# Substitutions in a minibinder against an isochorismatase family protein

A tyrosine on a target helix was the landmark of this site, its ring touched by several side chains of the starting binder. The target was an isochorismatase family protein from Actinomycetes, and the binder was a helical minibinder of 75 residues. Nothing was measured in a lab: the structures were computed, and each effect was called from a prediction.

Target sequence: MATPDAAPATRTAFLALDYVTYIVDNFSADPSVAERAAHALAAARTAGLPVFHVLPQGMSEQIHPLLAPVEGETVLTKTSFSAFASTDLRELLEAAGVGRLVVAGVATSGTVLSTTRWAVDTGFQVTVCADACADPDPEINAVLLDESVAPKSWIGLWRIADVLPADEIPELRV

Starting binder: MTAKEKLTEKLKKLAIEAAKENKSDKEAFKIIFNGFEEYFAKHPDEFGESYSTVHYSFIPVFGELLELVKELKAQ

Predicted starting complex, target first:
């Protein structure tokens, strides 16, 4: 049971998923996603959120220049779409006192979808930073991120998380 | 050769062909990715893993092949 001796997980972390240059360049229908993701990441840094970059194994040297890690940020590599399944991410987040996540990445239907569902199923509160996410299929992106498109669908991330643009995410406001 | 090695060699041939035809980066990626999907669809039992696991393991391969296309077109 959660005991009175355990501190509640109250911090928010920013997850930057699969932001390698060729993924950003080729798996996004939106040519400005890197700039919007950089805006969100800068806001997370200004707000003092711990930042976790999770990338395909072997590609930690190919991070998009606008989204490069800075000193003190964590870089992990993974072998599956979920940021959790093949990494120590959960353990690192728990050690940092994190119970809330702002999730951003490319592609929305890949690493963002898998990571968000995994995080929610394992007890994290999630906000998807909608304008920092992109997909090669803009219709699929809209189904996942925009409640008005398929309001009765169970696949939409807005059913299990908050889905907000960076400027509306409370944890990113200073 | 393993199924992943056979598929990698097939995708490399597709990348070289795309470069010879001066395909754009987006067209080259589509050719390579369609080759991946077609091969998996015809040979699903040869991999011993789910589609998702095989797909993600090829993410670095796709990146390397796109760099190869760019390099060959620049010659």

At the start, binder helix 3 supplied most of the interface. Its I59, F62 and L66 lay against that tyrosine, target Y22. Binder Y56 hydrogen-bonded to target D18 and K78, while binder H55 met target F81 and binder P60 met target M59. From helix 2, binder F29 reached target F27.

## Candidate 1: I59E, G63A

The pair I59E and G63A was a predicted gain for binding over the starting design. On helix 3, I59 had contacted target Y22, I23 and P56, with a backbone hydrogen bond to Y22. Glutamate also hydrogen-bonded to Y22 but gave up I23. G63 had only grazed target Y22, whereas the alanine methyl rested against it. Binder F33 also gained target F27, and binder S52 gained target F81.

Alanine may have filled a gap and steadied the helix, but its effect was not separated from that of glutamate. Both were carried forward as the running best.

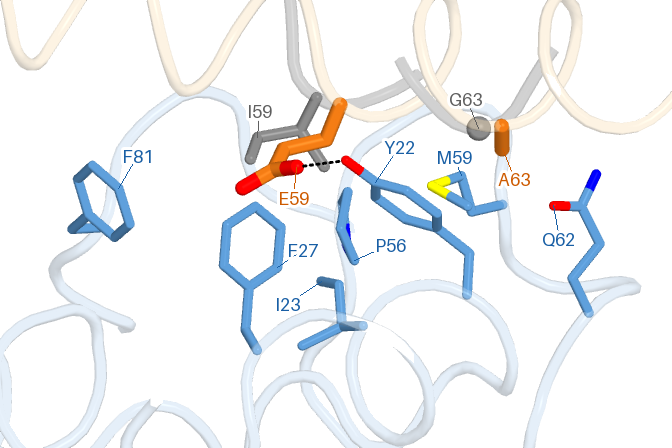
I59E and G63A, with old side chains gray, new ones orange, and target residues, including Y22, I23 and P56, blue. Only one of the repeated predictions is pictured each time, with dashes for its possible hydrogen bonds; some don't hold up in repeat predictions, and the text doesn't count them.

## Candidate 2: N34D, H55L, E59F

The set N34D, H55L and E59F far outperformed the running best in the prediction. Position 34, on helix 2, made no lasting target contact before or after. On helix 3, leucine took over from histidine against target F81. F59 kept glutamate's contacts with target Y22 and P56, lost the hydrogen bond, and added target I23, F27 and M59. Binder S52 also reached target S80.

An aromatic ring plausibly suited this nonpolar patch better than a carboxylate, although the gain belonged to the set as a whole. All three substitutions were kept.

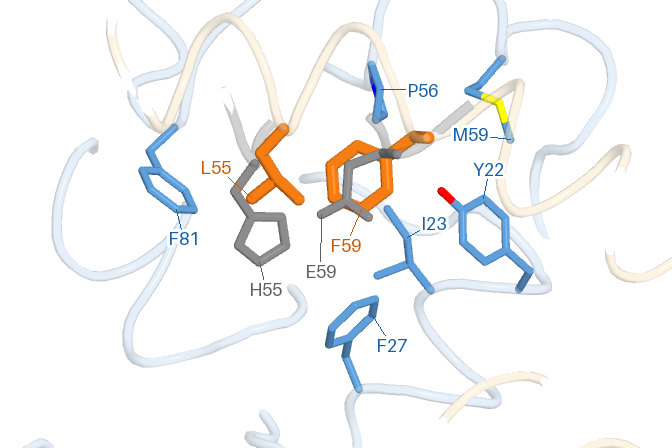
E59F and H55L with target Y22, I23, F27, P56, M59 and F81.

## Candidate 3: F29I, F59S

F29I with F59S made the binder's predicted binding far worse. F29 had lain against target Y22, N26 and F27, and F59 had covered the neighbouring nonpolar patch. The variant could not be placed reliably on the target, so its contacts were unknown. Removing both rings probably cost too much buried surface, and the running best stood.

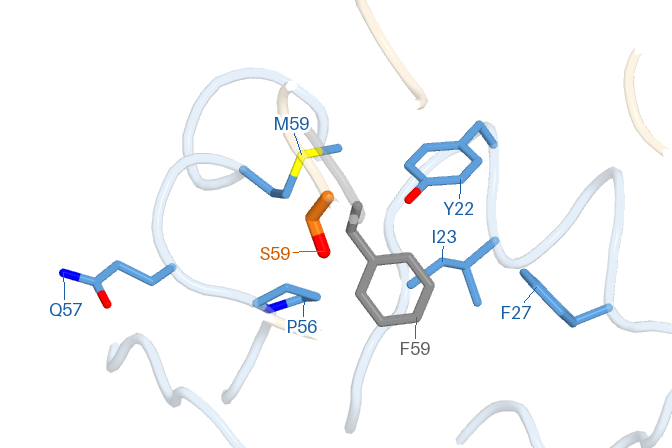
F59S laid onto the earlier design's pose, among target Y22, I23, F27, P56 and M59.

## Candidate 4: Y51F, L66K

With Y51F and L66K, predicted affinity was essentially neither gained nor lost. Y51 had touched target F81, while phenylalanine made no consistent contact. Further along helix 3, lysine lay against target Y22 as leucine had, perhaps through its aliphatic stem. Binder F59 traded target P56 for F81, and binder S52 lost target S80. Both substituted positions appeared tolerant, but neither change was kept.

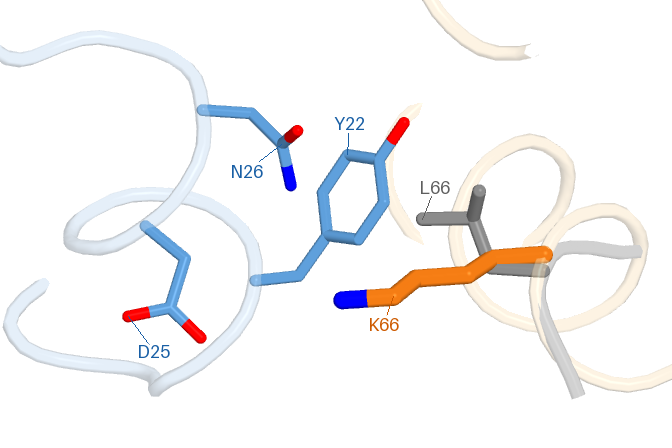
L66K beside target Y22, D25 and N26.

## Candidate 5: F29L

F29L was a loss for modelled binding. Leucine held the contacts from helix 2 to target Y22 and N26 but no longer reached F27, and binder S52 lost target S80. The likely cost was giving up a ring contact without supplying any new interaction in return. F29 stayed in the running best.

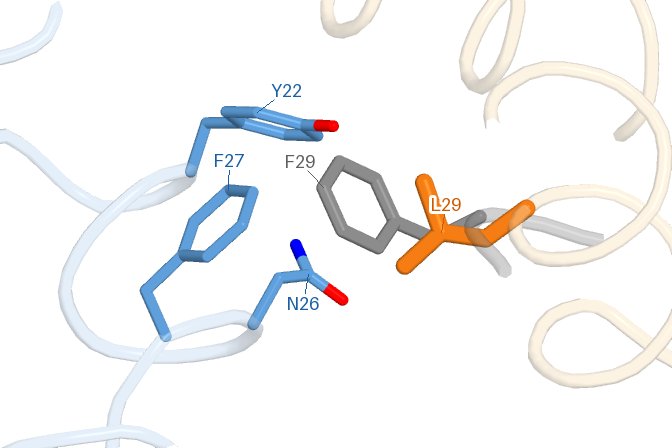
F29L beside target Y22, N26 and F27.

## Candidate 6: S52D

S52D underperformed the running best in the prediction. Serine, on helix 3, had sat against target loop residues S80 and F81, and aspartate kept only F81. Binder F59 shifted from target P56 to F81. A larger, charged group may have fitted poorly beside the loop, shedding water without finding a partner. The substitution was dropped.

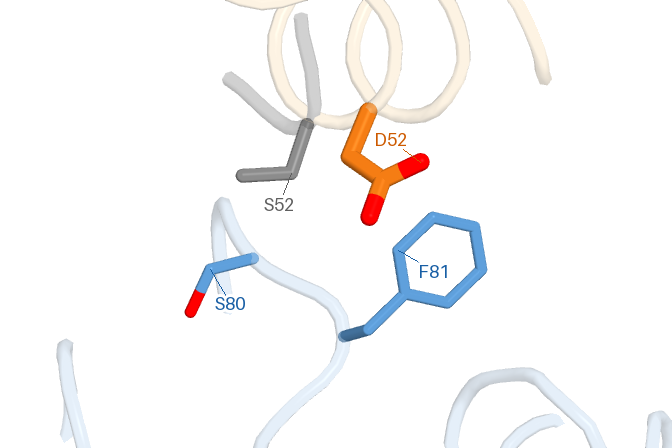
S52D next to target S80 and F81.

## Candidate 7: S52F

S52F was predicted to make the design bind far worse. The ring kept target F81 and reached G110, but lost serine's contact with S80. Taken with the aspartate result, this suggested that position 52 had room only for a small side chain, and that reaching a new residue need not help. Serine was retained.

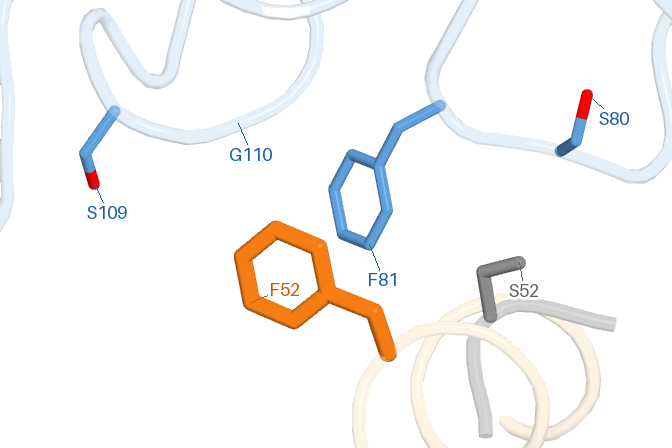
S52F with target S80, F81, S109 and G110.

## Candidate 8: S52K, F59V

As a result of S52K and F59V, much predicted affinity was lost. No dependable bound arrangement emerged. Lysine put length and charge where serine had met target S80 and F81, and valine was probably too short to span the patch that F59 had covered. Either could have been responsible, and neither was kept.

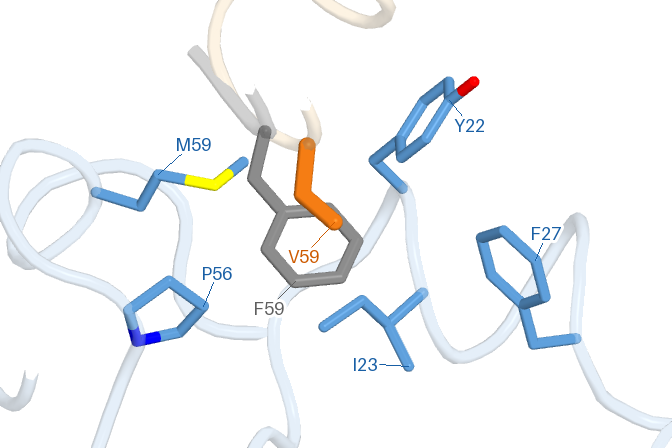
F59V with target Y22, I23, F27, P56 and M59.

## Candidate 9: Y56M

Y56M was about neutral for predicted binding. Tyrosine had hydrogen-bonded to target D18 and K78 while lying against P56, T79, S80 and F81. Methionine lost the bonds and the D18 contact, but kept the other packing and lay along K78. Elsewhere, binder K26 gained target D25, binder P60 moved from target M59 to Q57, and binder S52 and F59 lost target S80 and F27, respectively.

Filling this pocket therefore seemed to matter more than its hydrogen bonds, though the new contacts may have compensated. The running best kept Y56.

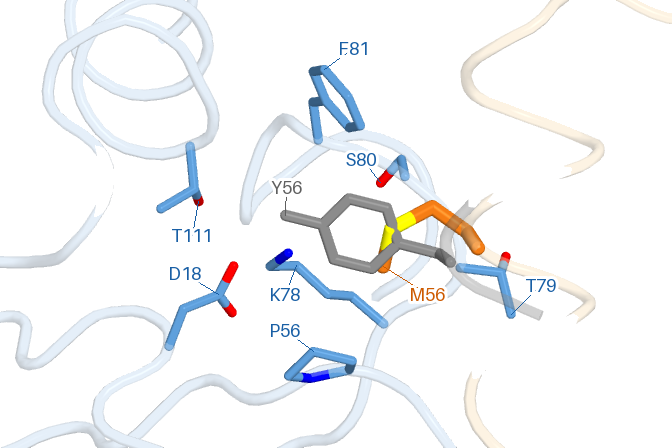
Y56M among target D18, P56, K78, T79, S80 and F81.

## Candidate 10: K26R, F59M, P60I

The set K26R, F59M and P60I fell short of the running best in the prediction. On helix 2, arginine hydrogen-bonded to the backbone of target D25, where lysine had made no stable contact. The binder's new methionine made a backbone hydrogen bond to target Y22 and kept most of the ring's contacts, but missed target F27. Isoleucine kept proline's contact with target M59 and lost G58.

The added hydrogen bonds apparently did not offset the altered packing, though no single cause was isolated. The set was discarded.

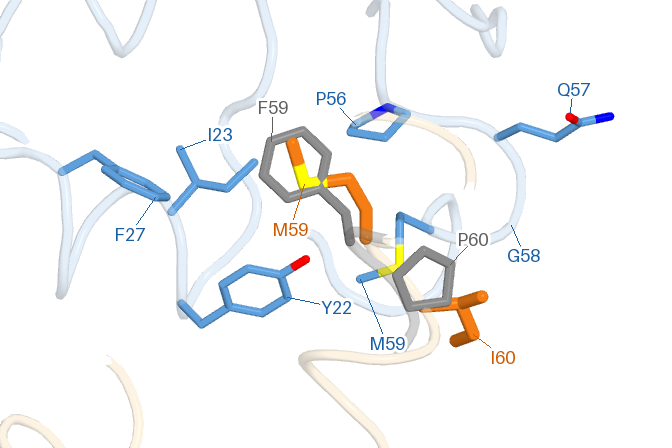
F59M and P60I with target Y22, I23, F27, G58 and M59.

## Candidate 11: F29W, F59R

F29W and F59R made computed binding far worse. The prediction gave no trustworthy placement of the binder. Arginine would have brought a charge among target I23, F27 and P56, and tryptophan might have crowded target Y22 and N26, where phenylalanine had fitted. Both explanations remained inferences, and the running best was unchanged.

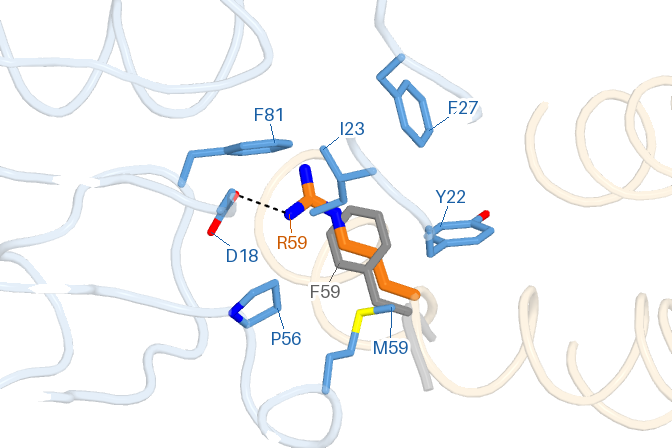
F59R with target D18, Y22, I23, F27, P56 and F81.

## Candidate 12: Y56K

As a result of Y56K, predicted affinity fell sharply. Tyrosine had filled the pocket lined by target D18, P56 and K78 through F81, and the lysine variant had no reliable bound structure. Since methionine had been tolerated, charge was a likelier problem than the missing ring. Burying an amine near target K78 could have been costly even with D18 close by. Y56 stayed.

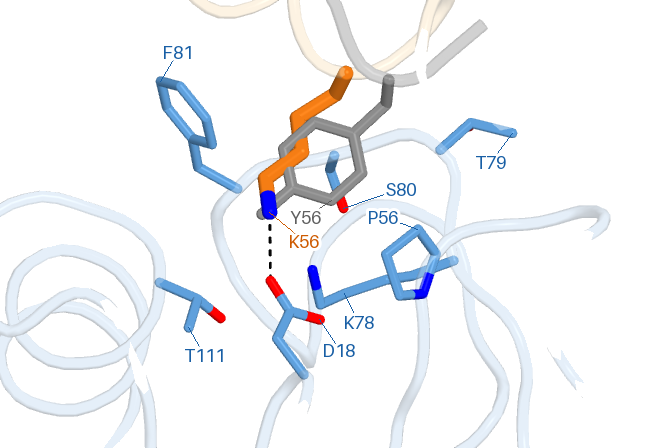
Y56K with target D18, P56, K78 and F81.

## Candidate 13: F33L, L55S

F33L with L55S was a large loss for predicted binding. On helix 2, F33 had rested on target F27, but leucine found no regular partner. On helix 3, serine only brushed target F81, against which L55 had packed. Binder F59 exchanged target P56 for F81, and binder S52 lost target S80. Reduced cover on two target rings probably explained the result, in unknown shares. Neither substitution was carried forward.

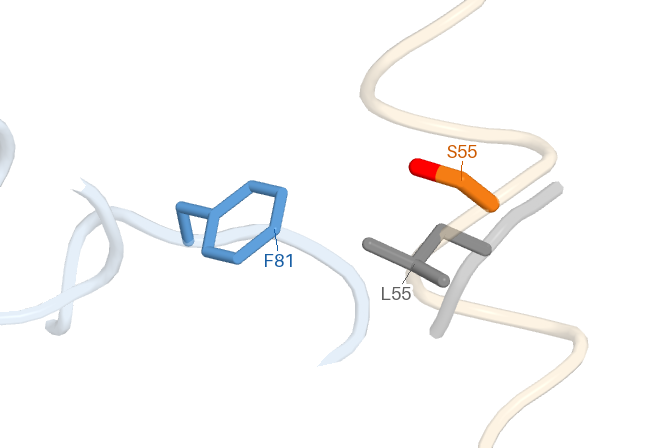
L55S beside target F81.

## Candidate 14: F29Q

F29Q outperformed the running best in the prediction. Glutamine kept phenylalanine's contacts with target Y22 and N26, gave up F27, and added a hydrogen bond to Y22. Binder F59 moved from target P56 to F81, and binder S52 lost target S80.

Leucine at this position had also lost F27 and had fared worse, so the amide's hydrogen bond was the most plausible difference. Q29 entered the running best.

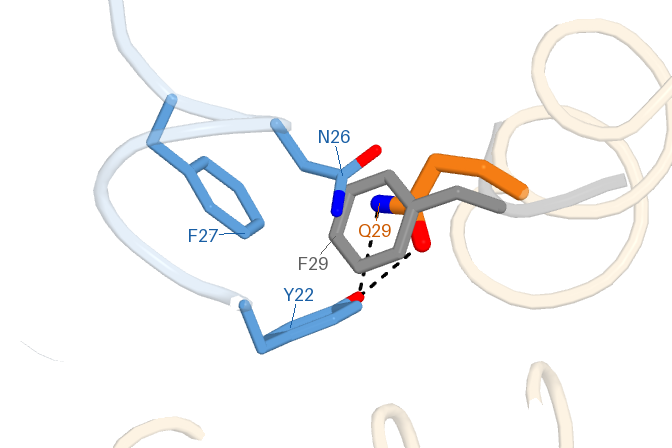
F29Q beside target Y22, N26 and F27.

## Candidate 15: Q29F, A63G

The reversions Q29F and A63G were predicted to make the design bind worse. Phenylalanine regained target F27 but lost the hydrogen bond to Y22, and glycine scarcely reached that tyrosine. Binder F59 gained target P56 and a backbone hydrogen bond to Y22, while losing F27 and F81. The previous candidate suggested that losing Q29 could suffice, leaving alanine's share uncertain. Q29 and A63 were retained.

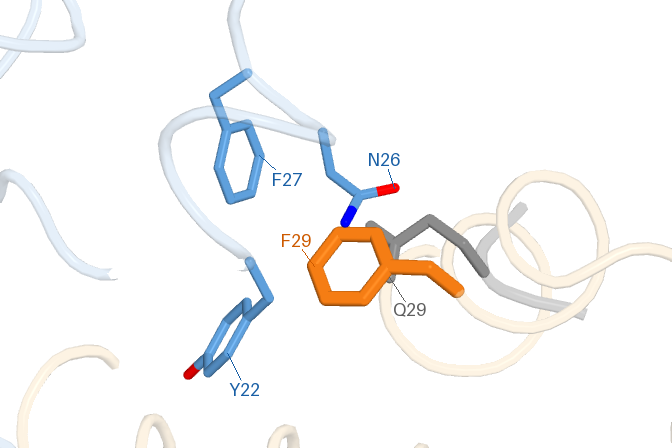
Q29F beside target Y22, N26 and F27.

## Candidate 16: S52K, Y56H

With S52K and Y56H, modelled affinity dropped steeply. Lysine touched target F81, as serine had. Histidine lost target D18 but kept tyrosine's other packing and its hydrogen bond to K78, and added one to the backbone of S80.

These contacts alone did not explain so large a loss. The earlier sensitivity of position 52 made lysine a suspect, although the smaller, more polar histidine may also have contributed. The pair was dropped.

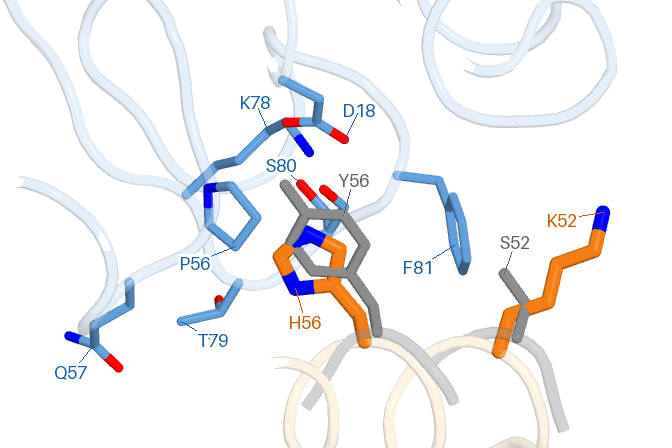
Y56H and S52K with target D18, P56, K78, S80 and F81.

## Candidate 17: Q29F, S52D, A63G

Q29F, S52D and A63G together were a large loss for predicted binding. F29 again exchanged the hydrogen bond to target Y22 for contact with F27. Glycine only skimmed target Y22, M59 and Q62, and aspartate kept serine's contact with target F81. Binder F59 gained target P56 and a backbone hydrogen bond to Y22.

This design differed from candidate 15 only by S52D, so the deeper loss agreed with aspartate's earlier penalty. None of the three was kept.

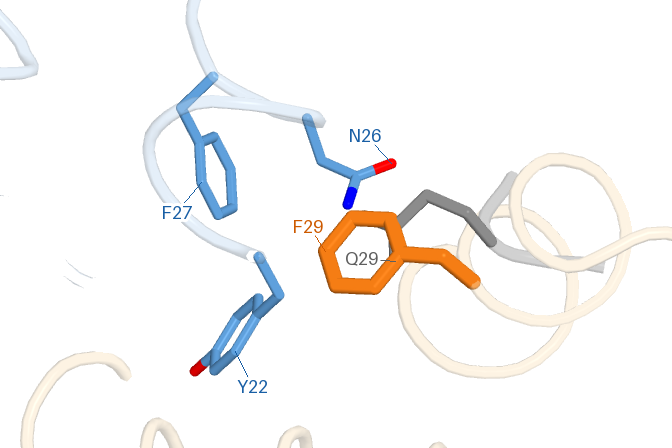
Q29F with target Y22, N26 and F27.

## The final design

Candidate 14 was the best overall, carrying F29Q, N34D, H55L, I59F and G63A relative to the start. It was predicted to bind far better than the starting design, and its interface was modelled with confidence.

Final binder: MTAKEKLTEKLKKLAIEAAKENKSDKEAQKIIFDGFEEYFAKHPDEFGESYSTVLYSFFPVFAELLELVKELKAQ

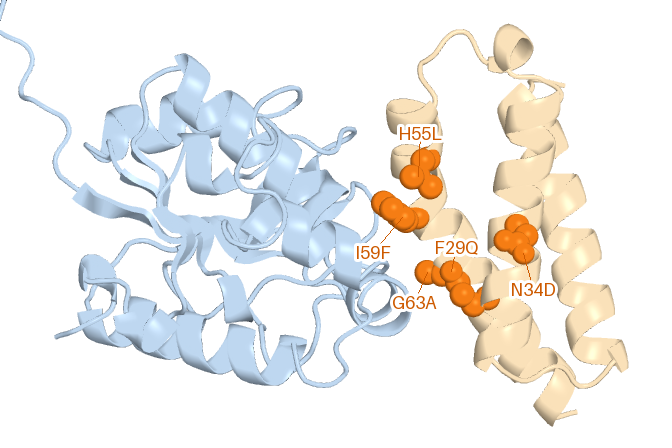
The whole final complex, with the target pale blue, the binder pale orange, and side chains that differ from the start as orange spheres.

## What this target wants from a binder

The predictions favored a largely nonpolar face on binder helix 3. Position 59 did best as phenylalanine, which finally lay against target I23, F27 and F81. Position 56 needed a sizeable, uncharged side chain beside target K78 through F81, with methionine doing about as well as tyrosine. Position 52 favored small, neutral serine. The best design also covered target F81 with L55, target F27 with F33 and target M59 with P60, though none of these was tested alone.

Around target Y22, the predictions favored a hydrogen-bonding glutamine at binder position 29 over phenylalanine or leucine. Binder F62, A63 and L66 completed the packing there, and position 66 appeared to tolerate lysine.

The predictions argued against bulk or charge at binder position 52 and against lysine at 56. Small or positively charged residues at 59, and shorter side chains at 33 and 55, also accompanied large predicted losses, though always in combined substitutions.